# An antibody Fv against a BolA-like protein

Let's begin with the surface the antibody covers. Our target is a BolA-like protein from Pseudomonadota, and the patch consists mostly of helices and a loop, where charged side chains mix with aromatic and aliphatic ones.

Here is the target: MSHTPTLERISQALEPIFPIELRFTDYTRPEAGRAPAAGSLYHLFVISRRFEGLPKIDRHRIVYEYLKPFIGHGIHNINMTLLAPSESRH

And here is the starting Fv: VH: EVQLVQSGAEVKKPGESLKISCKGSGYTFTSYYIGWVRQMPGKGLEWMGIIDPDNSYIRYSPSFQGQVTISADKSITTAYLQWSSLKASDTAMYYCARAQPGNPGLFSHWGQGTLVTVSS VL: DIVMTQTPLSSPVTLGQPASISCRSSQSLLLFPGSNLLYWLQQRPGQPPRLLIYEGSNRASGVPDRFSGSGAGTDFTLKISRVEAEDVGVYYCMQTFYLPLTFGGGTKVEIK

A model of the two together, with the target as the first chain:
Amino acid sequence: MSHTPTLERISQALEPIFPIELRFTDYTRPEAGRAPAAGSLYHLFVISRRFEGLPKIDRHRIVYEYLKPFIGHGIHNINMTLLAPSESRH
Amino acid sequence: EVQLVQSGAEVKKPGESLKISCKGSGYTFTSYYIGWVRQMPGKGLEWMGIIDPDNSYIRYSPSFQGQVTISADKSITTAYLQWSSLKASDTAMYYCARAQPGNPGLFSHWGQGTLVTVSS
Amino acid sequence: DIVMTQTPLSSPVTLGQPASISCRSSQSLLLFPGSNLLYWLQQRPGQPPRLLIYEGSNRASGVPDRFSGSGAGTDFTLKISRVEAEDVGVYYCMQTFYLPLTFGGGTKVEIK
């Protein structure tokens, strides 16, 4: 199985938290431009009702658990923005 | 009081279409998911799929993908399960259940069930 | 898919005696410490399923304290400390860690 994280594979892994929005940017590719945080290879943006009422640490723990197949195998440095719908300003 | 009221029992022939309903009341319908569960006669429970009624996003069990359609009409607080062409093997009890926000498998409230009988 | 295996298939018990139901998953259901995505349902004869235990060990609202859930990871147990006549029915475990959601095959509790 490939260790390369793609939007499709990340989306499949996070299916159990029913993302309302999910964006995954791979800054190892030249066309992606500069990463938003120094040294980050990937940025993950997720809005999910699963995060409602949870502190940031627990949101990260949930996501890392589902992304375990990639951690250390294709994802070595990732920046995450994990929001509940109530935190999406619209 | 939270209630899920399902449509009545159905007796159908193979090849006929069918749409059964699950009406929620006593809560904000768009704040919870609705799941569908099949129980074949004398058998256990099978998850068919789940819908977020607020945006109509649906997830199907692979066993049911392409076999049924799950939908919802939030204006009348109702979820639906439908077949375009019933088979005898669709004979079963069908339950809807309300899933807690952020935990799509936490089925805290269940409908009474709709018995569907499909026979030649 | 995560396979959920329940034992026994049938548990005849004497009124007032304990019952113990086992559920084993083919993969760990531990999301983080204290949170196992494992649920127990009760289905009395002729009735829809009813939630008993959520996240491995937490009793749902209105569930008597004679019901308890324990275990972690891949091995879970539902115990009824003193079986009453109203406890007759089929008990299912269910996991919500991965889609599709999957149930155990059920354990029938009956009075002998």

Heavy-chain residues carry H:, light-chain residues carry L:, and unprefixed residues belong to the target. Numbering runs sequentially along each chain, without an antibody scheme. Every structure and every change in binding you will meet is a computational prediction, unconfirmed by measurement.

At the start, H:Asp52 and H:Asp54 form salt bridges with Arg49, while H:Tyr33 lies against it. H:Ile50, H:Arg59, H:Pro104 and L:Leu99 gather around Phe18, and the light chain covers the helix bearing Arg61, Ile62, Glu65 and Tyr66. Each candidate makes one swap in the working design, the best so far, and is compared with it.

## The heavy chain around Arg49

We start in CDR-H2 with H:p.Asp54Phe, which is predicted to weaken binding. The aspartate pairs with the positive charge of Arg49, something a phenyl ring cannot do by salt bridge. That loss is the likely cause, although the candidate gives no reliable structure to inspect. We keep the aspartate.

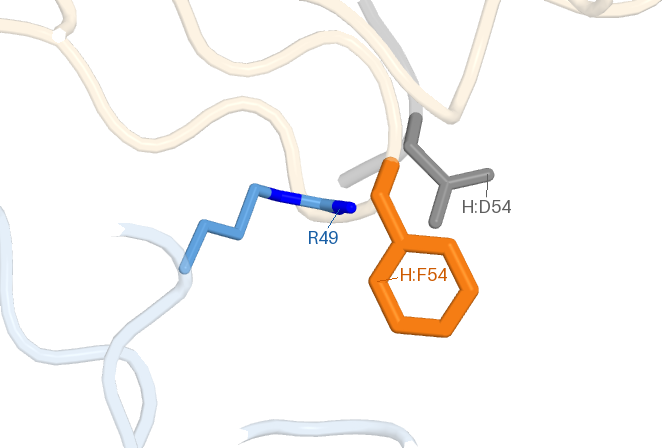
H:p.Asp54Phe is shown with Arg49, the old side chain in gray, the new one in orange and the target in blue. In every panel, a dashed line is a polar contact in that particular model; the text follows the consensus of the predictions, so the two can differ.

In CDR-H1, H:p.Tyr33Leu scores about level with the working design. Tyrosine rests against Arg49, whereas the shorter leucine only grazes it. Apparently that packing can be reduced at little cost, but nothing is gained, so tyrosine stays.

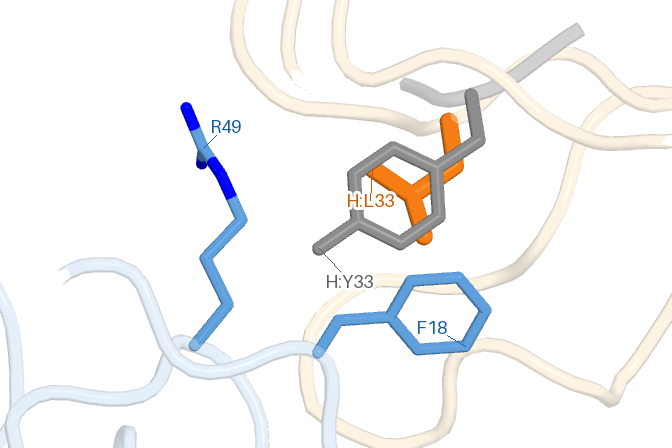
H:p.Tyr33Leu is shown with target Phe18 and Arg49.

For H:p.Pro101Tyr, in CDR-H3, the predicted effect is neutral. The proline has no consistent contact with the target, and the tyrosine reaches Arg49. Notice that an added contact need not bring an advantage. The swap is not taken up.

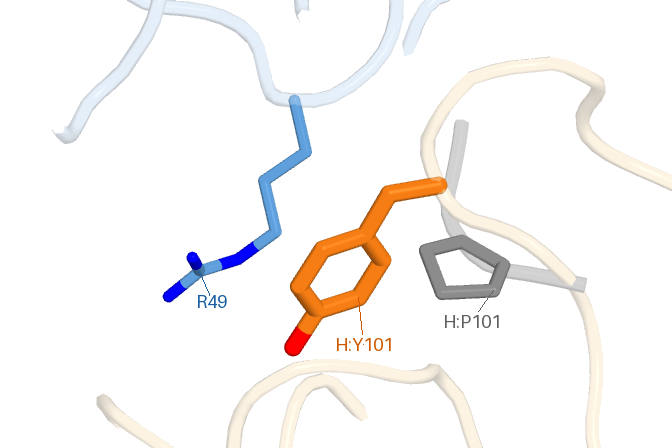
H:p.Pro101Tyr appears beside target Arg49.

## Along Tyr66, Glu15 and Phe18

Over in CDR-L3, L:p.Tyr98Phe leaves predicted binding about unchanged. The original tyrosine packs against Tyr66, and the swap removes only its hydroxyl. Perhaps the ring is what matters, but the new complex is too uncertain to tell us. We retain tyrosine.

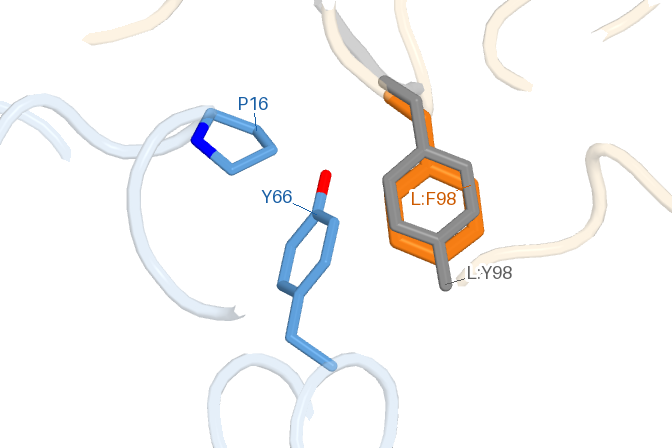
L:p.Tyr98Phe is drawn with target Pro16 and Tyr66.

The CDR-H2 swap H:p.Arg59Ser is inferior by the score. Arginine lies against Glu15 and Phe18 and forms a salt bridge with the glutamate. Serine has neither the reach nor the charge, which plausibly explains the drop, though its contacts cannot be modelled with confidence. Arginine remains.

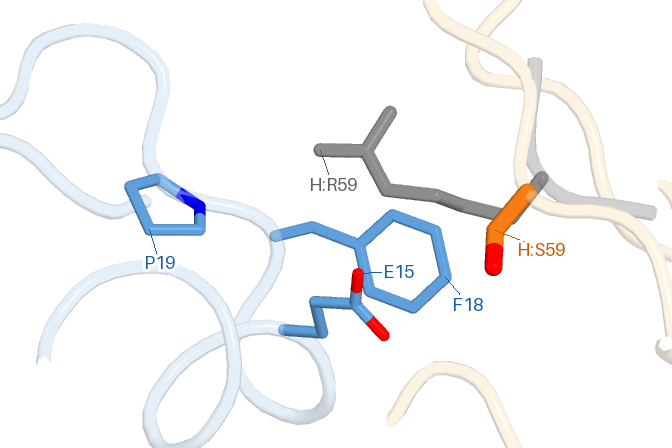
H:p.Arg59Ser is shown with target Glu15, Pro19 and Phe18.

Back in CDR-L3, L:p.Leu99Phe scores below the working design. Leucine also touches Glu15 and Phe18. There is no dependable placement for this candidate, so we can only suspect that a larger, rigid ring fits this spot poorly. We are still working with the starting sequence.

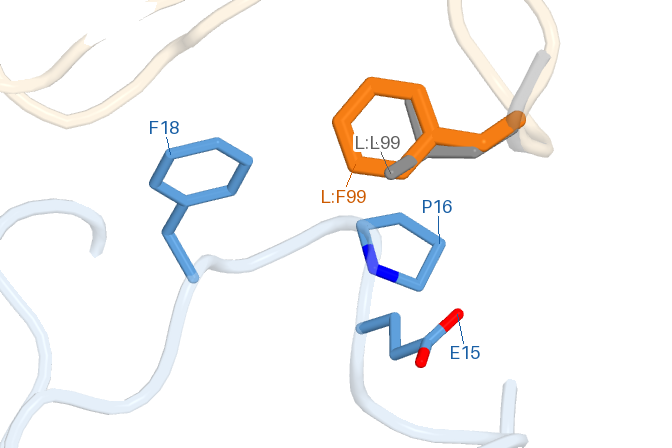
L:p.Leu99Phe appears with target Glu15, Pro16 and Phe18.

## CDR-L1 and the helical face

Now consider L:p.Phe32Leu, which is predicted to strengthen binding greatly. Phenylalanine contacts Arg61 and Ile62; leucine keeps both and adds Asp58. A branched aliphatic side chain may settle against these helical turns better than a flat ring. Elsewhere, H:Arg59 loses its salt bridge to Glu15, suggesting that this bridge is dispensable. This candidate becomes the working design.

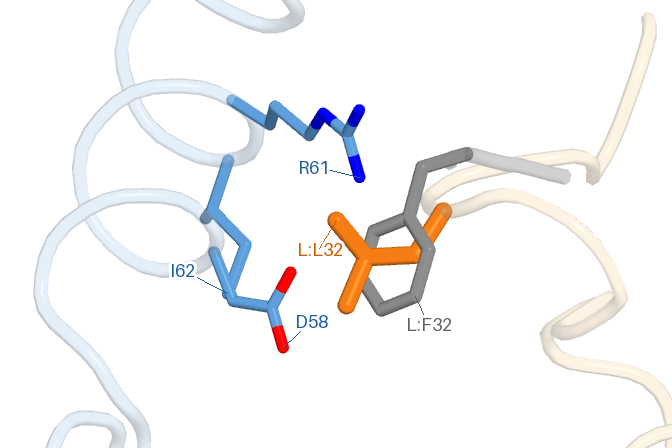
L:p.Phe32Leu is drawn with target Asp58, Arg61 and Ile62.

With L:p.Leu37Tyr, the predicted effect is strongly negative. The leucine only brushes Arg50 and Tyr66, and the tyrosine candidate yields no trustworthy arrangement. Such faint contacts do not explain so large a fall; crowding by the bigger ring is one possibility. Leucine stays.

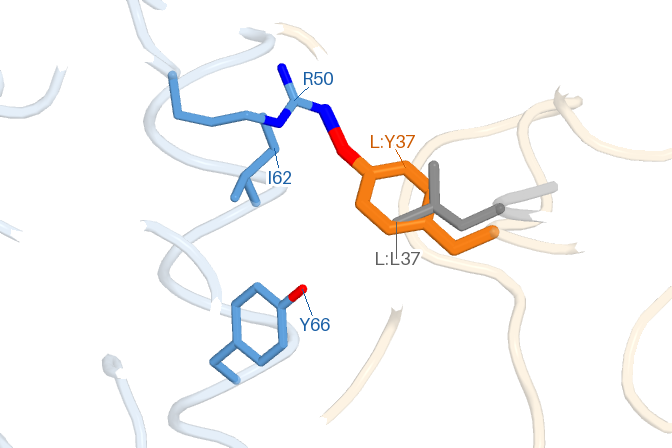
L:p.Leu37Tyr is shown with target Arg50, Ile62 and Tyr66.

## Around Phe18, Glu65 and Arg49

In CDR-L3, L:p.Leu101Phe is superior by the score. Leucine makes no lasting contact with the target, while phenylalanine meets Phe18. The larger ring probably spans a gap to add aromatic packing. We carry it forward alongside L:Leu32.

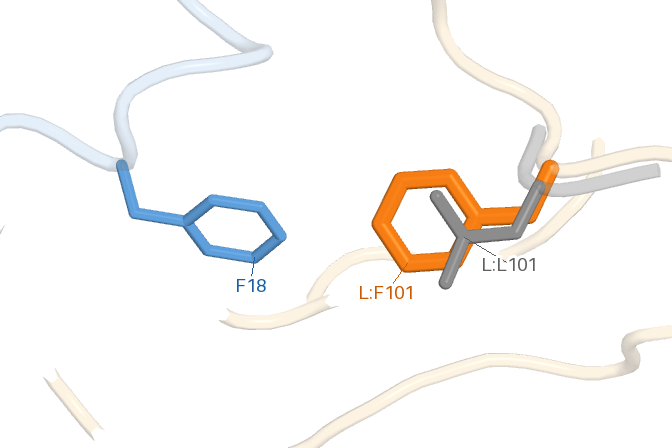
L:p.Leu101Phe appears beside target Phe18.

The CDR-L1 swap L:p.Leu30Arg makes no appreciable difference to the score. You might expect a salt bridge with Glu65, but arginine, like leucine, merely skims that residue. H:Arg59 picks up packing against Glu15, without evident benefit. The working design is unchanged.

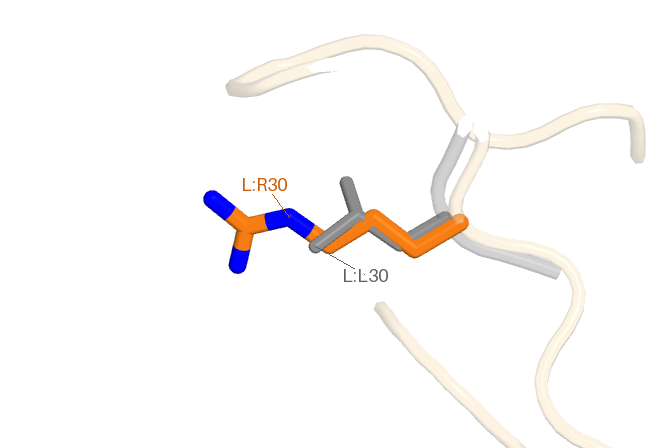
L:p.Leu30Arg is shown with no target residue near enough to draw.

Returning to CDR-H1, H:p.Tyr33Glu is predicted to weaken binding. Tyrosine's packing against Arg49 goes, and the glutamate makes only glancing contact with Phe18. The binder also shifts, with L:Leu31 and L:Phe97 losing their packing against Glu65. Since leucine was tolerated here earlier, the added charge is a likelier culprit than the missing ring. We keep tyrosine.

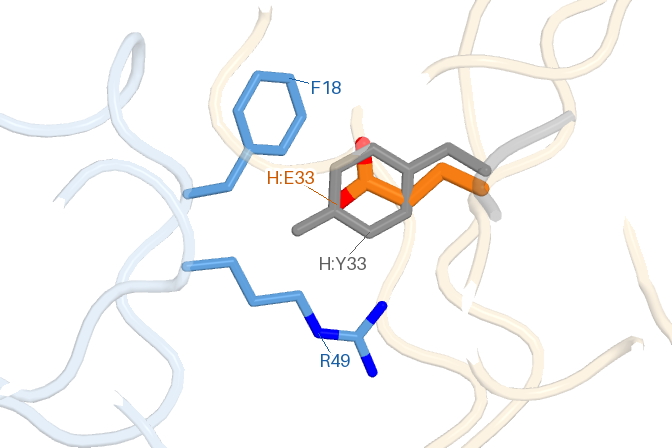
H:p.Tyr33Glu is drawn with target Phe18 and Arg49.

## The helix from Asp58 to Tyr66

For L:p.Phe97His, in CDR-L3, the predicted effect is negligible. Histidine preserves the packing against Glu65 and Tyr66, as well as the backbone hydrogen bond to Tyr66. Meanwhile, L:Leu99 gains contact with Pro16 and L:Leu31 loses it with Glu65. Either ring seems to serve, and phenylalanine remains.

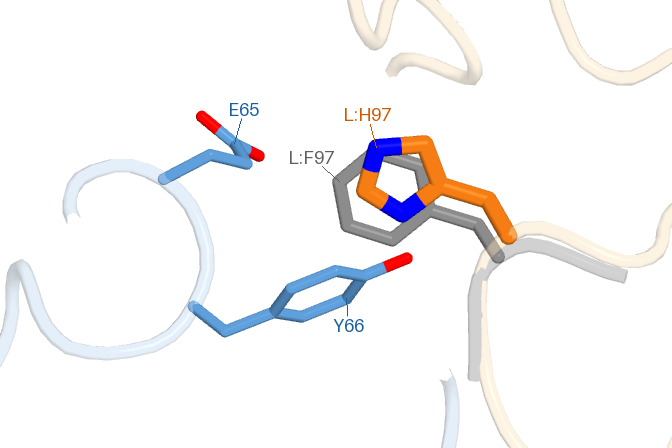
L:p.Phe97His is shown with target Glu65 and Tyr66.

Next, L:p.Leu32Phe restores the original CDR-L1 residue and scores far below the working design. Leucine lies against Asp58, Arg61 and Ile62, but phenylalanine holds only Ile62. The comparison agrees in both directions, which supports the idea that shape matters here more than bulk. We hold on to leucine.

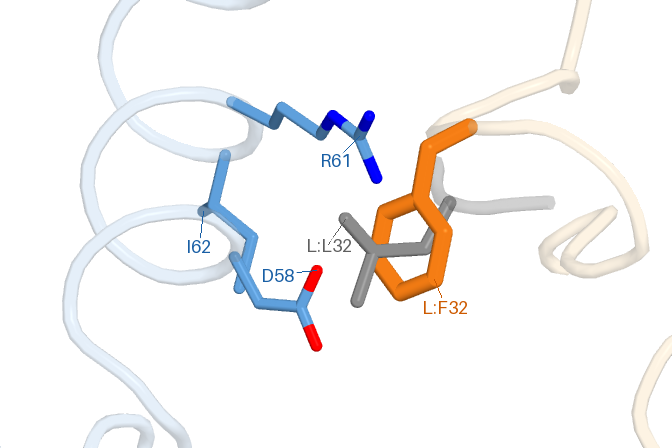
L:p.Leu32Phe appears with target Asp58, Arg61 and Ile62.

In the same loop, L:p.Leu30Tyr is neither superior nor inferior by the score. Tyrosine packs against Glu65, which leucine hardly reaches, but L:Leu31 and L:Phe97 give up their own contact with it. This looks like an even trade, and we leave the leucine in place.

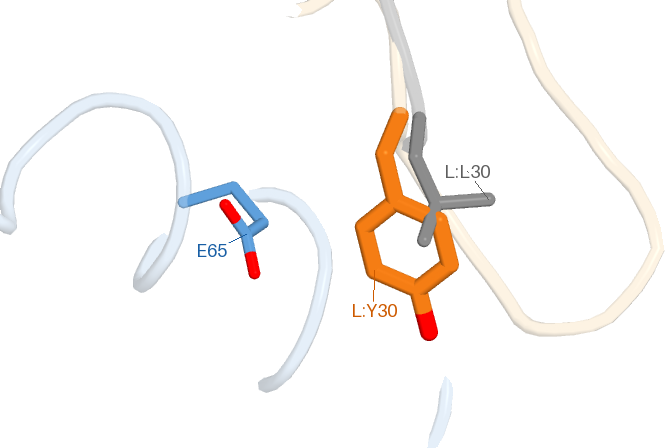
L:p.Leu30Tyr is drawn beside target Glu65.

## CDR-H3 beside Arg49

Applied to the current working design, H:p.Pro101Tyr is predicted to strengthen binding, and we adopt it. Here proline already touches Arg49, and tyrosine does too, offering a broad ring of the kind that often suits arginine. H:Arg59 gains a hydrogen bond to the backbone of Pro19, while H:Tyr33 loses its packing against Arg49 and L:Phe101 its packing against Phe18.

Remember that this swap was neutral in the starting design. Its value appears to depend on the light-chain changes made since, although these mixed contacts do not establish how, or which change matters.

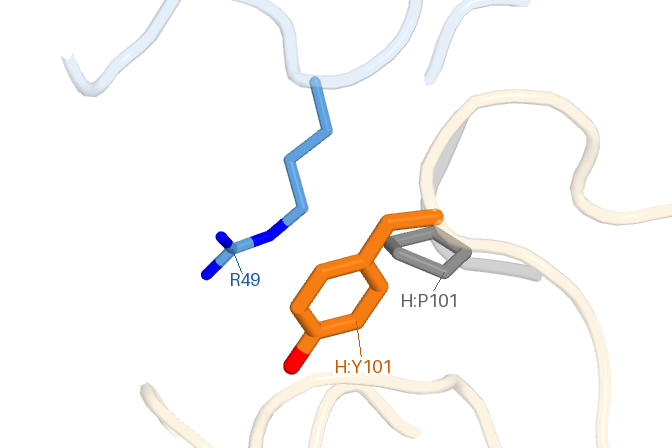
H:p.Pro101Tyr is shown beside target Arg49.

## The interface as a whole

The best design overall combines L:p.Phe32Leu, L:p.Leu101Phe and H:p.Pro101Tyr. It scores far above the start, and its interface is predicted with confidence.

Here is its sequence: VH: EVQLVQSGAEVKKPGESLKISCKGSGYTFTSYYIGWVRQMPGKGLEWMGIIDPDNSYIRYSPSFQGQVTISADKSITTAYLQWSSLKASDTAMYYCARAQYGNPGLFSHWGQGTLVTVSS VL: DIVMTQTPLSSPVTLGQPASISCRSSQSLLLLPGSNLLYWLQQRPGQPPRLLIYEGSNRASGVPDRFSGSGAGTDFTLKISRVEAEDVGVYYCMQTFYLPFTFGGGTKVEIK

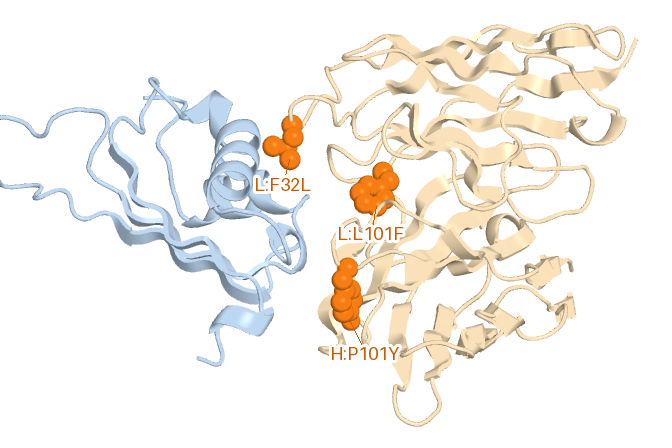
The whole final complex is shown with the target in pale blue, the binder in pale orange and the side chains that differ from the start as orange spheres.

So what does this target want? Along the helix, the predictions most clearly favor leucine at L:32, against Asp58, Arg61 and Ile62. L:Leu31 and the rings at L:97 and L:98 extend that cover to Tyr66, with histidine tolerated at L:97 and phenylalanine at L:98.

At Arg49, they favor acidic partners, H:Asp52 and H:Asp54, together with tyrosine at H:101 when paired with this light chain. Next door, H:Gly102 makes a backbone hydrogen bond to Arg50.

Around Phe18, the favored design supplies packing from H:Tyr33, H:Ile50, H:Pro104, L:Leu99 and the long side chain of H:Arg59, with H:Tyr57 against nearby Ile20. Phenylalanine is favored at L:101 when introduced, although its contact with Phe18 does not persist in the final model.

Finally, the predictions argue against phenylalanine at L:32 or L:99, tyrosine at L:37 and glutamate at H:33, and against trading H:Asp54 for phenylalanine or shortening H:Arg59 to serine.